Scientist: The target is the molybdenum cofactor biosynthesis protein MoaD from Halorhodospira halochloris.

Target sequence: MSTTKEHIAVYIEFFGAFREYGTGVELSLESGCRAEQVKLALESTIGSGAANLLTHSVLADEEQILGPDWQLDKPAHLAILPPVSGG

Starting minibinder: DPNSTQKRILKRLMRRLARVIKRLRRRAKRGGDEELIAELRFAKQAARAIISILKEMDDEELAEDVERFEKLVKEA

Folding the sequences together gives this model.
Amino acid sequence: MSTTKEHIAVYIEFFGAFREYGTGVELSLESGCRAEQVKLALESTIGSGAANLLTHSVLADEEQILGPDWQLDKPAHLAILPPVSGG
Amino acid sequence: DPNSTQKRILKRLMRRLARVIKRLRRRAKRGGDEELIAELRFAKQAARAIISILKEMDDEELAEDVERFEKLVKEA
């Protein structure tokens, strides 16, 4: 039996300050992945220079803001929203 | 317009989040617990991000909506 786990396609659309890194990126992530893990994978893709921006950013889909209980269970189109300056 | 799709997404999120914040505030006044207060704080954090992005876009059609939303968030 292979040790591979199910991977799910996630498109992250870049908003605000994140637009300096492009319009968006597609990631392949393990099922059950939480929002914080998505942000870590995004950092690995766009570079460690985004670490501070990502730490305080918020993920959303078209319906809601993704909280700490959210888990990846199907293909998703997400928005990454940068923090407010001074916050 | 390159921002039109993002404006539509943010406008939808703004409207939905406003309803969420109003509901959470109402429930908190009836005897909110720590989880409800934390949920409201998280919603306001997201709302401030949306407000900041929309203000930077400087869209006159959305300006009144954004100001109303900002007032709701500050008062919640």

Colleague: All the structures and changes in binding we discuss are predictions, not measurements.

Scientist: What happens with Asn3Asp/Ile9Lys, in the binder's first helix?

Colleague: That mutant ranks far worse. Both original residues only graze the target. Asp3 forms a salt bridge with target Arg19, while Lys9 forms one with Glu13, touches Phe15 and hydrogen-bonds to His77. However, binder Gln6 loses its hydrogen bond to Glu13, and binder Arg12 its salt bridge to Glu63. The new pairings may cost more than they add.

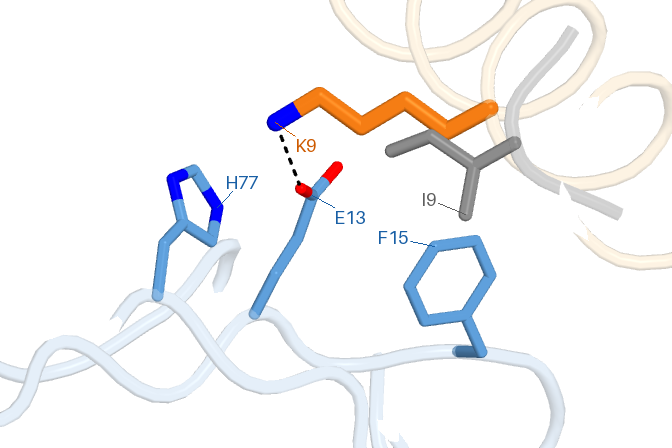
Ile9Lys is shown with the old side chain gray, the new one orange, and target Glu13, Phe15 and His77 blue. Throughout, dashed lines are the polar contacts of just the one model drawn; the text goes by what most predictions agree on, which may be fewer bonds.

Scientist: And Ala46Met, in the second helix?

Colleague: Predicted binding is much weaker. Ala46 sits against target Ile65, and with methionine the binder cannot be placed reliably. There is probably too little room for a long side chain.

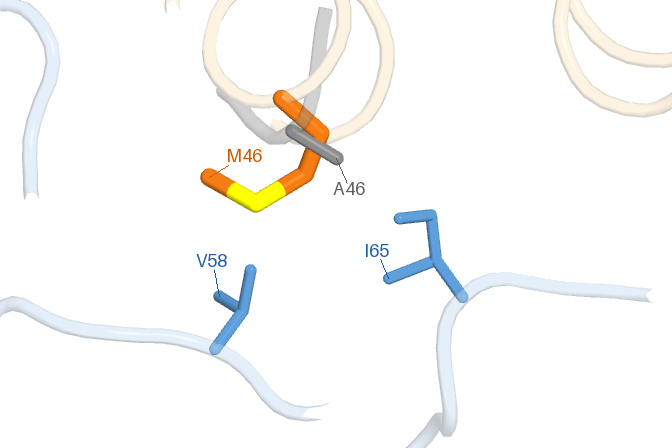
Ala46Met is shown with target Val58 and Ile65.

Scientist: What about Gln6Ile, in the first helix?

Colleague: It is computed to be highly unfavorable. Gln6 lies against target Phe15 and hydrogen-bonds to Glu13, Arg19 and the Phe14 backbone. Isoleucine's side chain cannot make those bonds, which may explain why no dependable complex emerges.

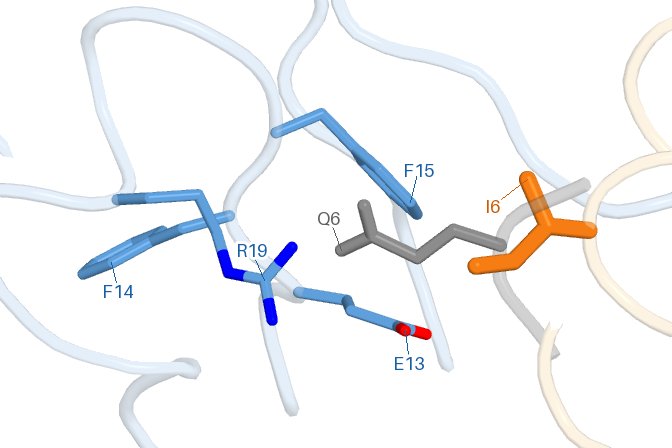
Gln6Ile is shown with target Glu13, Phe14, Phe15 and Arg19.

Scientist: How does Gln6Met/Arg16Lys/Arg48Trp fare?

Colleague: It ranks far worse, and the binding arrangement is uncertain. Methionine lacks Gln6's amide. Further along that helix, Arg16 had a salt bridge and a backbone hydrogen bond with target Glu63, while Arg48, on the second helix, only brushed Val84. I suspect the missing amide, but the changes cannot be separated.

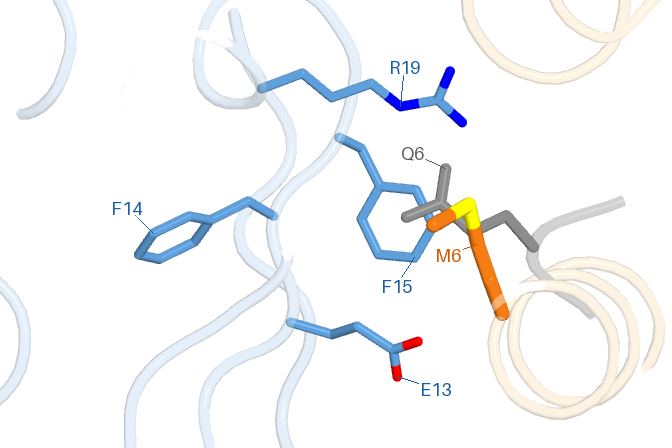
Gln6Met is shown with target Glu13, Phe14, Phe15 and Arg19.

Scientist: And Asn3Glu/Arg48Ser?

Colleague: The modelled interaction gets weaker. Glu3 finds no lasting partner, despite target Arg19 nearby, and Ser48 skims Val84 as arginine did. Binder Arg12 loses its salt bridge to Glu63, perhaps because the first helix shifts.

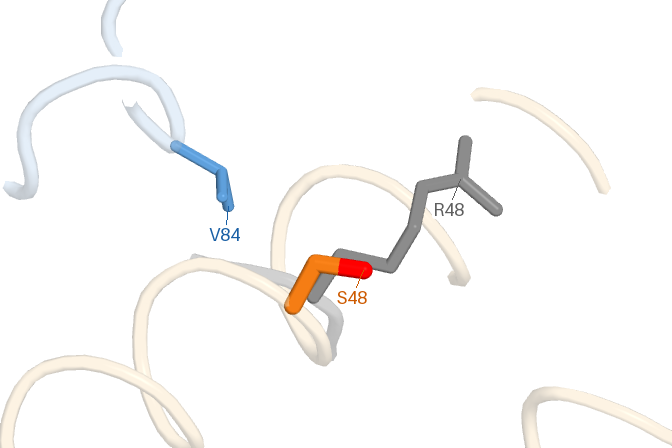
Arg48Ser is shown with target Val84.

Scientist: What does Gln6Phe/Ile9Met do?

Colleague: It is far inferior by the score, with no trustworthy placement. Ile9 had only slight contact with target Glu13, so the likelier cause is a bulky, nonpolar ring replacing Gln6's hydrogen-bonding amide.

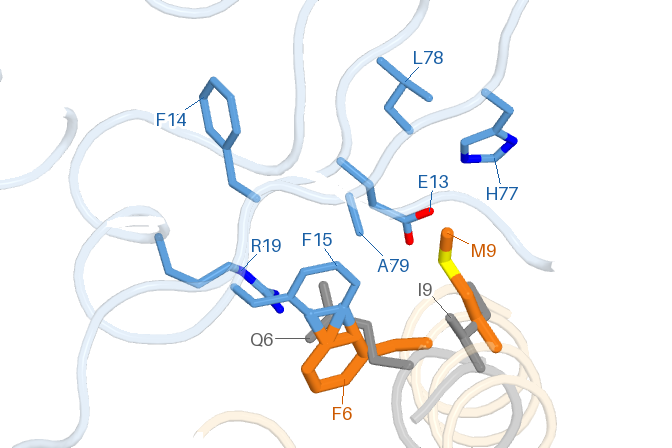
Gln6Phe/Ile9Met is shown with target Glu13, Phe14, Phe15, Arg19, His77, Leu78 and Ala79.

Scientist: How about Arg16Asn/Ser52Tyr/Ile53Val?

Colleague: It ranks about the same, so the starting design stays. Asn16 keeps the hydrogen bond to target Glu63's backbone but gives up the salt bridge. On the second helix, Tyr52 rests on Val84, which serine hardly reached, and Val53 retains the Phe15 contact. Gains and losses may cancel.

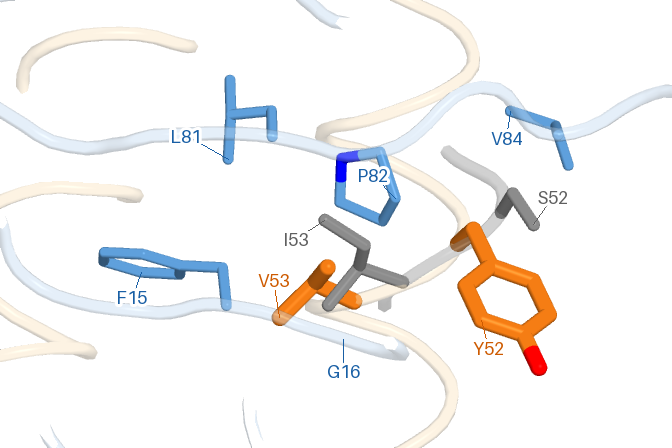
Ile53Val/Ser52Tyr is shown with target Phe15, Gly16, Leu81, Pro82 and Val84.

Scientist: And Pro2Arg/Asp33Thr?

Colleague: Predicted binding is stronger, making this the current lead. Pro2, at the start of the first helix, had no stable partner. Arg2 hydrogen-bonds to target Gly22's backbone and lies along Arg19, despite their like charges. Binder Asn3 also gains a hydrogen bond to Arg19. Loop position 33 stays off the target, so Arg2 is the likelier contributor, though it is not tested alone.

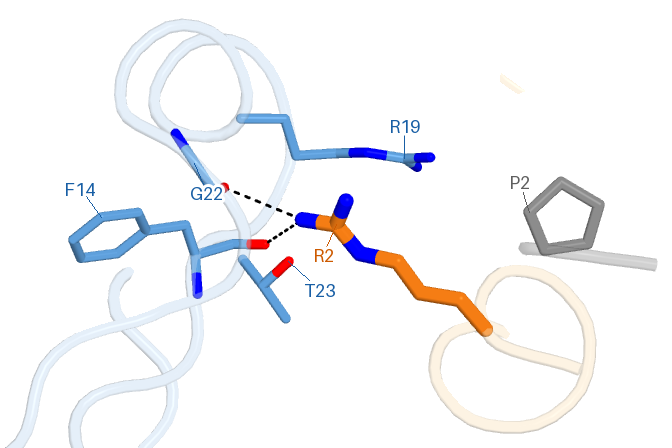
Pro2Arg is shown with target Phe14, Arg19, Gly22 and Thr23.

Scientist: What comes of Leu10Tyr/Leu13Asn/Ile53Met?

Colleague: The mutant ranks far below the current lead and gives no reliable complex. In the lead, the first helix's Leu10 meets target Phe15 and its Leu13 meets Ala60 and Gln64, while Ile53 touches Leu81 and Pro82. Changing the size or polarity of all these side chains plausibly disrupts the hydrophobic fit.

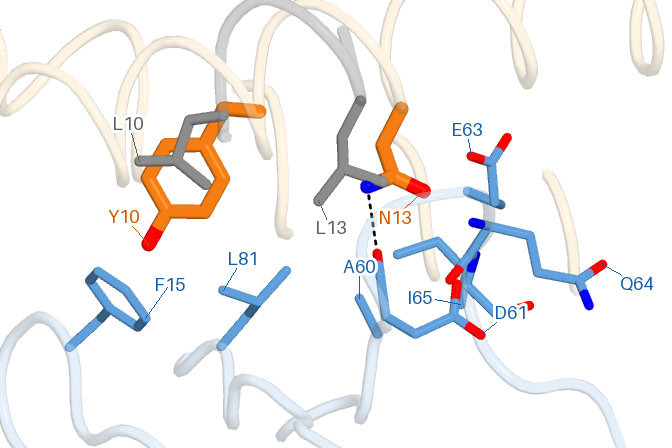
Leu13Asn/Leu10Tyr is shown with target Phe15, Ala60, Asp61, Glu63, Gln64, Ile65 and Leu81.

Scientist: And Ile53Leu by itself?

Colleague: It is computed to be favorable and joins the current lead. Leu53 keeps target Leu81 and Pro82 and also reaches Phe15. Leucine is the same size as isoleucine but branches further from the backbone, which seems to suit this hydrophobic patch. Binder Arg12 also gains a hydrogen bond to Glu62's backbone.

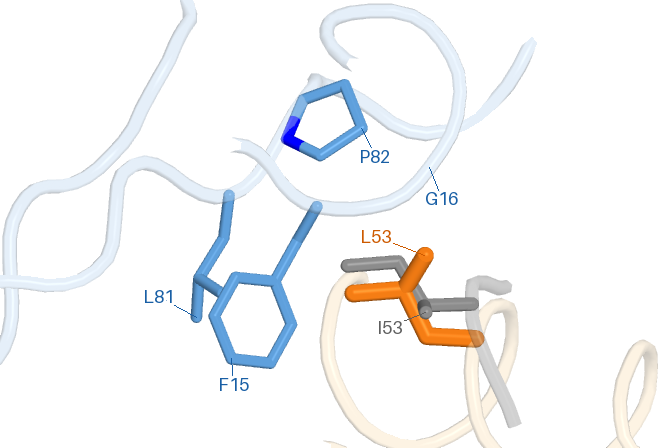
Ile53Leu is shown with target Phe15, Gly16, Leu81 and Pro82.

Scientist: What about Gln6Ser/Arg12Asn, both in the first helix?

Colleague: The modelled interaction gets much weaker. Ser6 still bonds to target Glu13 and touches Phe15, but seems too short to reach Arg19 or the Phe14 backbone. Asn12 loses arginine's salt bridge to Glu63 and backbone bond to Glu62. Binder Phe42 also leaves target Leu66 and Gly67, so the losses extend to the second helix.

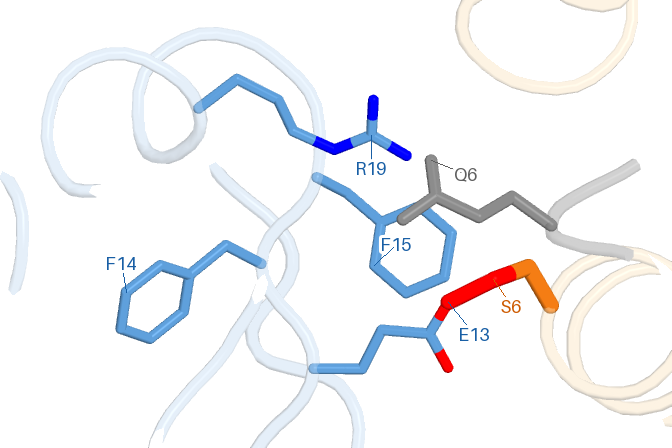
Gln6Ser is shown with target Glu13, Phe14, Phe15 and Arg19.

Scientist: And Gln6Glu/Phe42Leu?

Colleague: That is far inferior by the score. Glu6 forms a salt bridge with target Arg19 but loses the bonds to Glu13 and the Phe14 backbone. Glutamate has glutamine's shape without its hydrogen-bond donor, and may repel Glu13. On the second helix, the smaller Leu42 touches Val58 and Ile65 but gives up Leu66 and Gly67. Either change could matter.

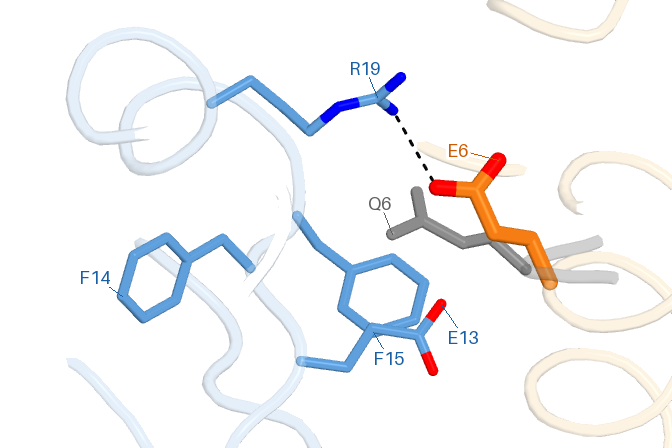
Gln6Glu is shown with target Glu13, Phe14, Phe15 and Arg19.

Scientist: How does Thr5Arg/Ile9Leu/Gln45Lys do?

Colleague: It ranks better and becomes the current lead. On the first helix, Arg5 forms a salt bridge with target Glu13, where threonine had no regular contact, and Leu9 keeps Phe15 while adding Glu62. On the second, Lys45 lies against His56, replacing glutamine's hydrogen bond to that residue's backbone. The added charge pairing and packing may both help, but neither is isolated.

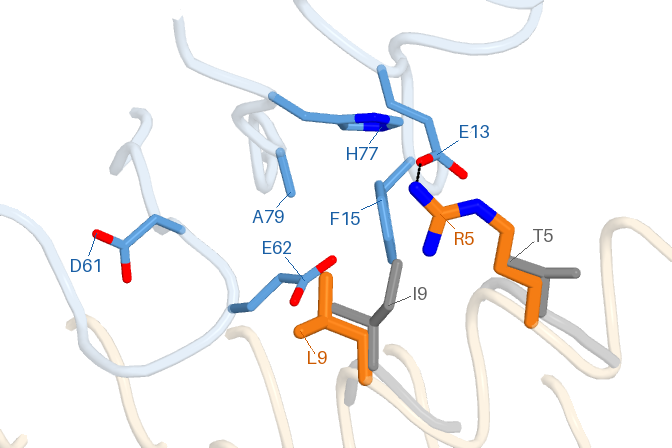
Ile9Leu/Thr5Arg is shown with target Glu13, Phe15, Asp61, Glu62, His77 and Ala79.

Scientist: What about Arg2Tyr/Lys45Asn/Ala46Val?

Colleague: Predicted binding is weaker. Arg2 was bonding to the backbone of target Phe14 and Gly22. Tyr2 bonds to Gly16's backbone instead and leans on Phe15 and Arg19. Meanwhile, binder Gln6 loses its bonds to Phe14 and Arg19, and Asn3 its bond to Arg19. Asn45 lets go of His56, while Val46 keeps alanine's contacts with Val58 and Ile65. The disturbed polar network is a plausible cause.

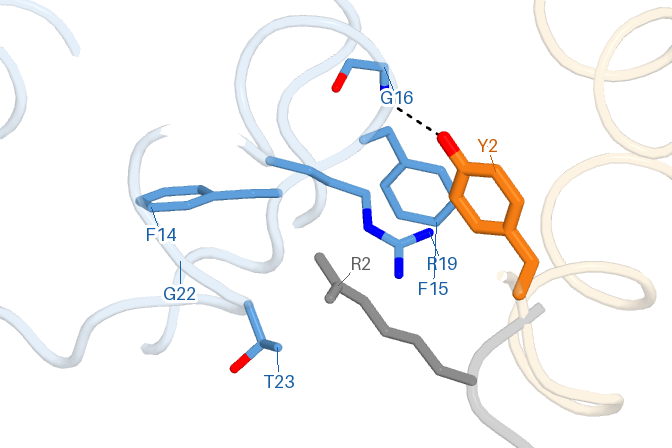
Arg2Tyr is shown with target Phe14, Phe15, Gly16, Arg19, Gly22 and Thr23.

Scientist: And Leu17Tyr, in the first helix?

Colleague: It is computed to be unfavorable. Tyrosine keeps leucine's contact with target Ile65 and adds a hydrogen bond to its backbone. Yet binder Leu13 comes away from Ala60, and binder Ala46 from Val58. The larger ring may prop the surfaces apart.

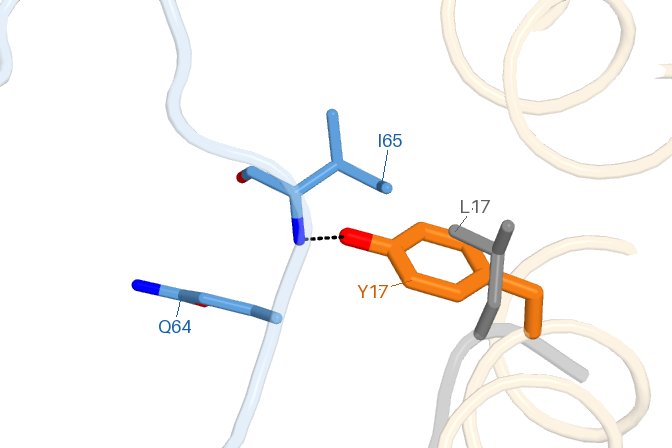
Leu17Tyr is shown with target Gln64 and Ile65.

Scientist: What does Ala28Ile/Glu35Arg do?

Colleague: The ranking is essentially unchanged, and the current lead stays. These positions, in the first and second helices respectively, do not engage the target before or after, so even a charge reversal seems to matter little.

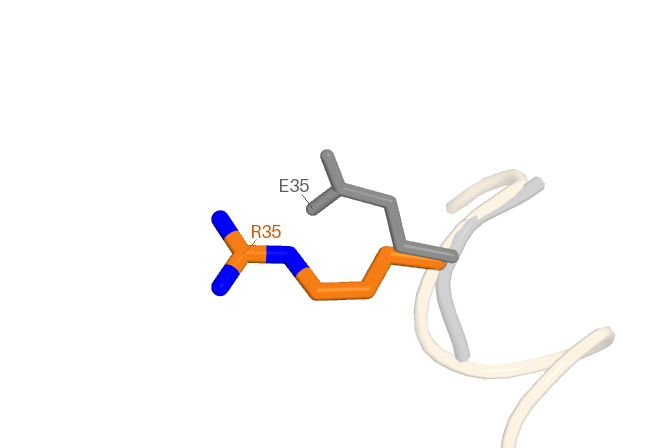
Glu35Arg is shown, with no target residue near enough to draw.

Scientist: How about Asn3Asp/Leu17Phe/Ala49Ile?

Colleague: It ranks far worse. Asp3 turns the hydrogen bond with target Arg19 into a salt bridge, and Phe17 stays on Ile65. On the second helix, Ile49 presses against Val58, Leu81 and Pro83, where alanine made only faint contact. But binder Leu13 loses Ala60, Ala46 loses Val58, and Leu53 loses Phe15. The first two losses echo Leu17Tyr, suggesting that added bulk displaces well-seated neighbors.

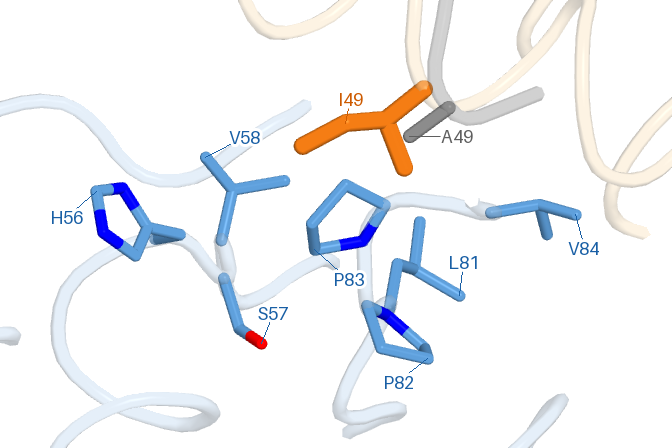
Ala49Ile is shown with target His56, Ser57, Val58, Leu81, Pro82, Pro83 and Val84.

Scientist: And Ser52Gly/Glu61Arg?

Colleague: Predicted binding is about level, so neither change is kept. Gly52 gives up only a glancing contact with target Val84, and position 61, in the third helix, stays clear of the target.

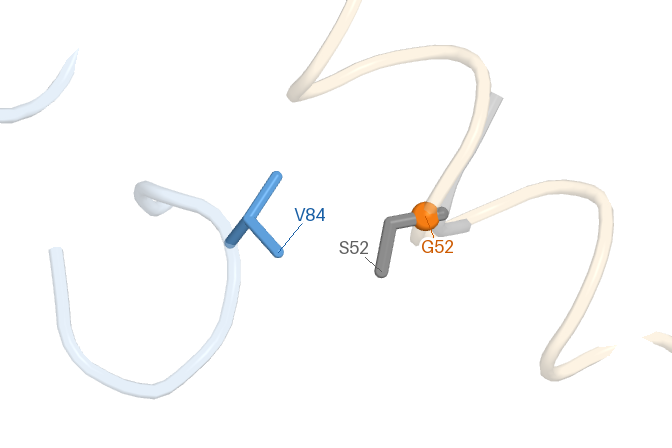
Ser52Gly is shown with target Val84.

Scientist: Which design is best overall?

Colleague: The one carrying Pro2Arg/Thr5Arg/Ile9Leu/Asp33Thr/Gln45Lys/Ile53Leu. It ranks far better than the start, and its interface is predicted with confidence.

Final sequence: DRNSRQKRLLKRLMRRLARVIKRLRRRAKRGGTEELIAELRFAKKAARAIISLLKEMDDEELAEDVERFEKLVKEA

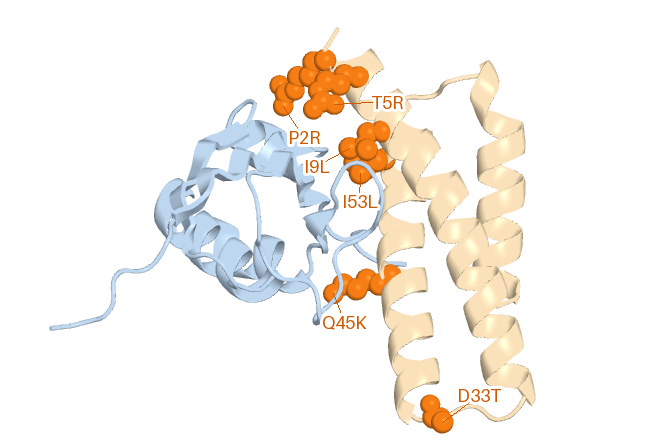
The final complex is shown with the target pale blue, the binder pale orange, and side chains that differ from the start as orange spheres.

Scientist: So what does this target want from a binder?

Colleague: The predictions favor a polar network at the start of the first helix, centered on Gln6, whose amide bonds to target Glu13, Arg19 and the Phe14 backbone. Every mutant replacing it ranks far worse, although only Gln6Ile tests that alone. Around it, binder Arg2 reaches the target backbone, Asn3 bonds to Arg19, and Arg5 pairs with Glu13.

They also favor closely fitted hydrophobic side chains: binder leucines 9, 10 and 53 around target Phe15, with Leu53 also on Leu81 and Pro82; Leu13 on Ala60; and Leu17, Phe42 and a small Ala46 around Ile65. Binder Lys45 rests on His56, and Arg16 pairs with Glu63, though that salt bridge appears replaceable.

The predictions argue against a long side chain at binder position 46, an aromatic ring at 17 and, less certainly, an acid at 3, which appears only alongside other changes. A new salt bridge or hydrogen bond tends not to pay when it unseats the contacts around it.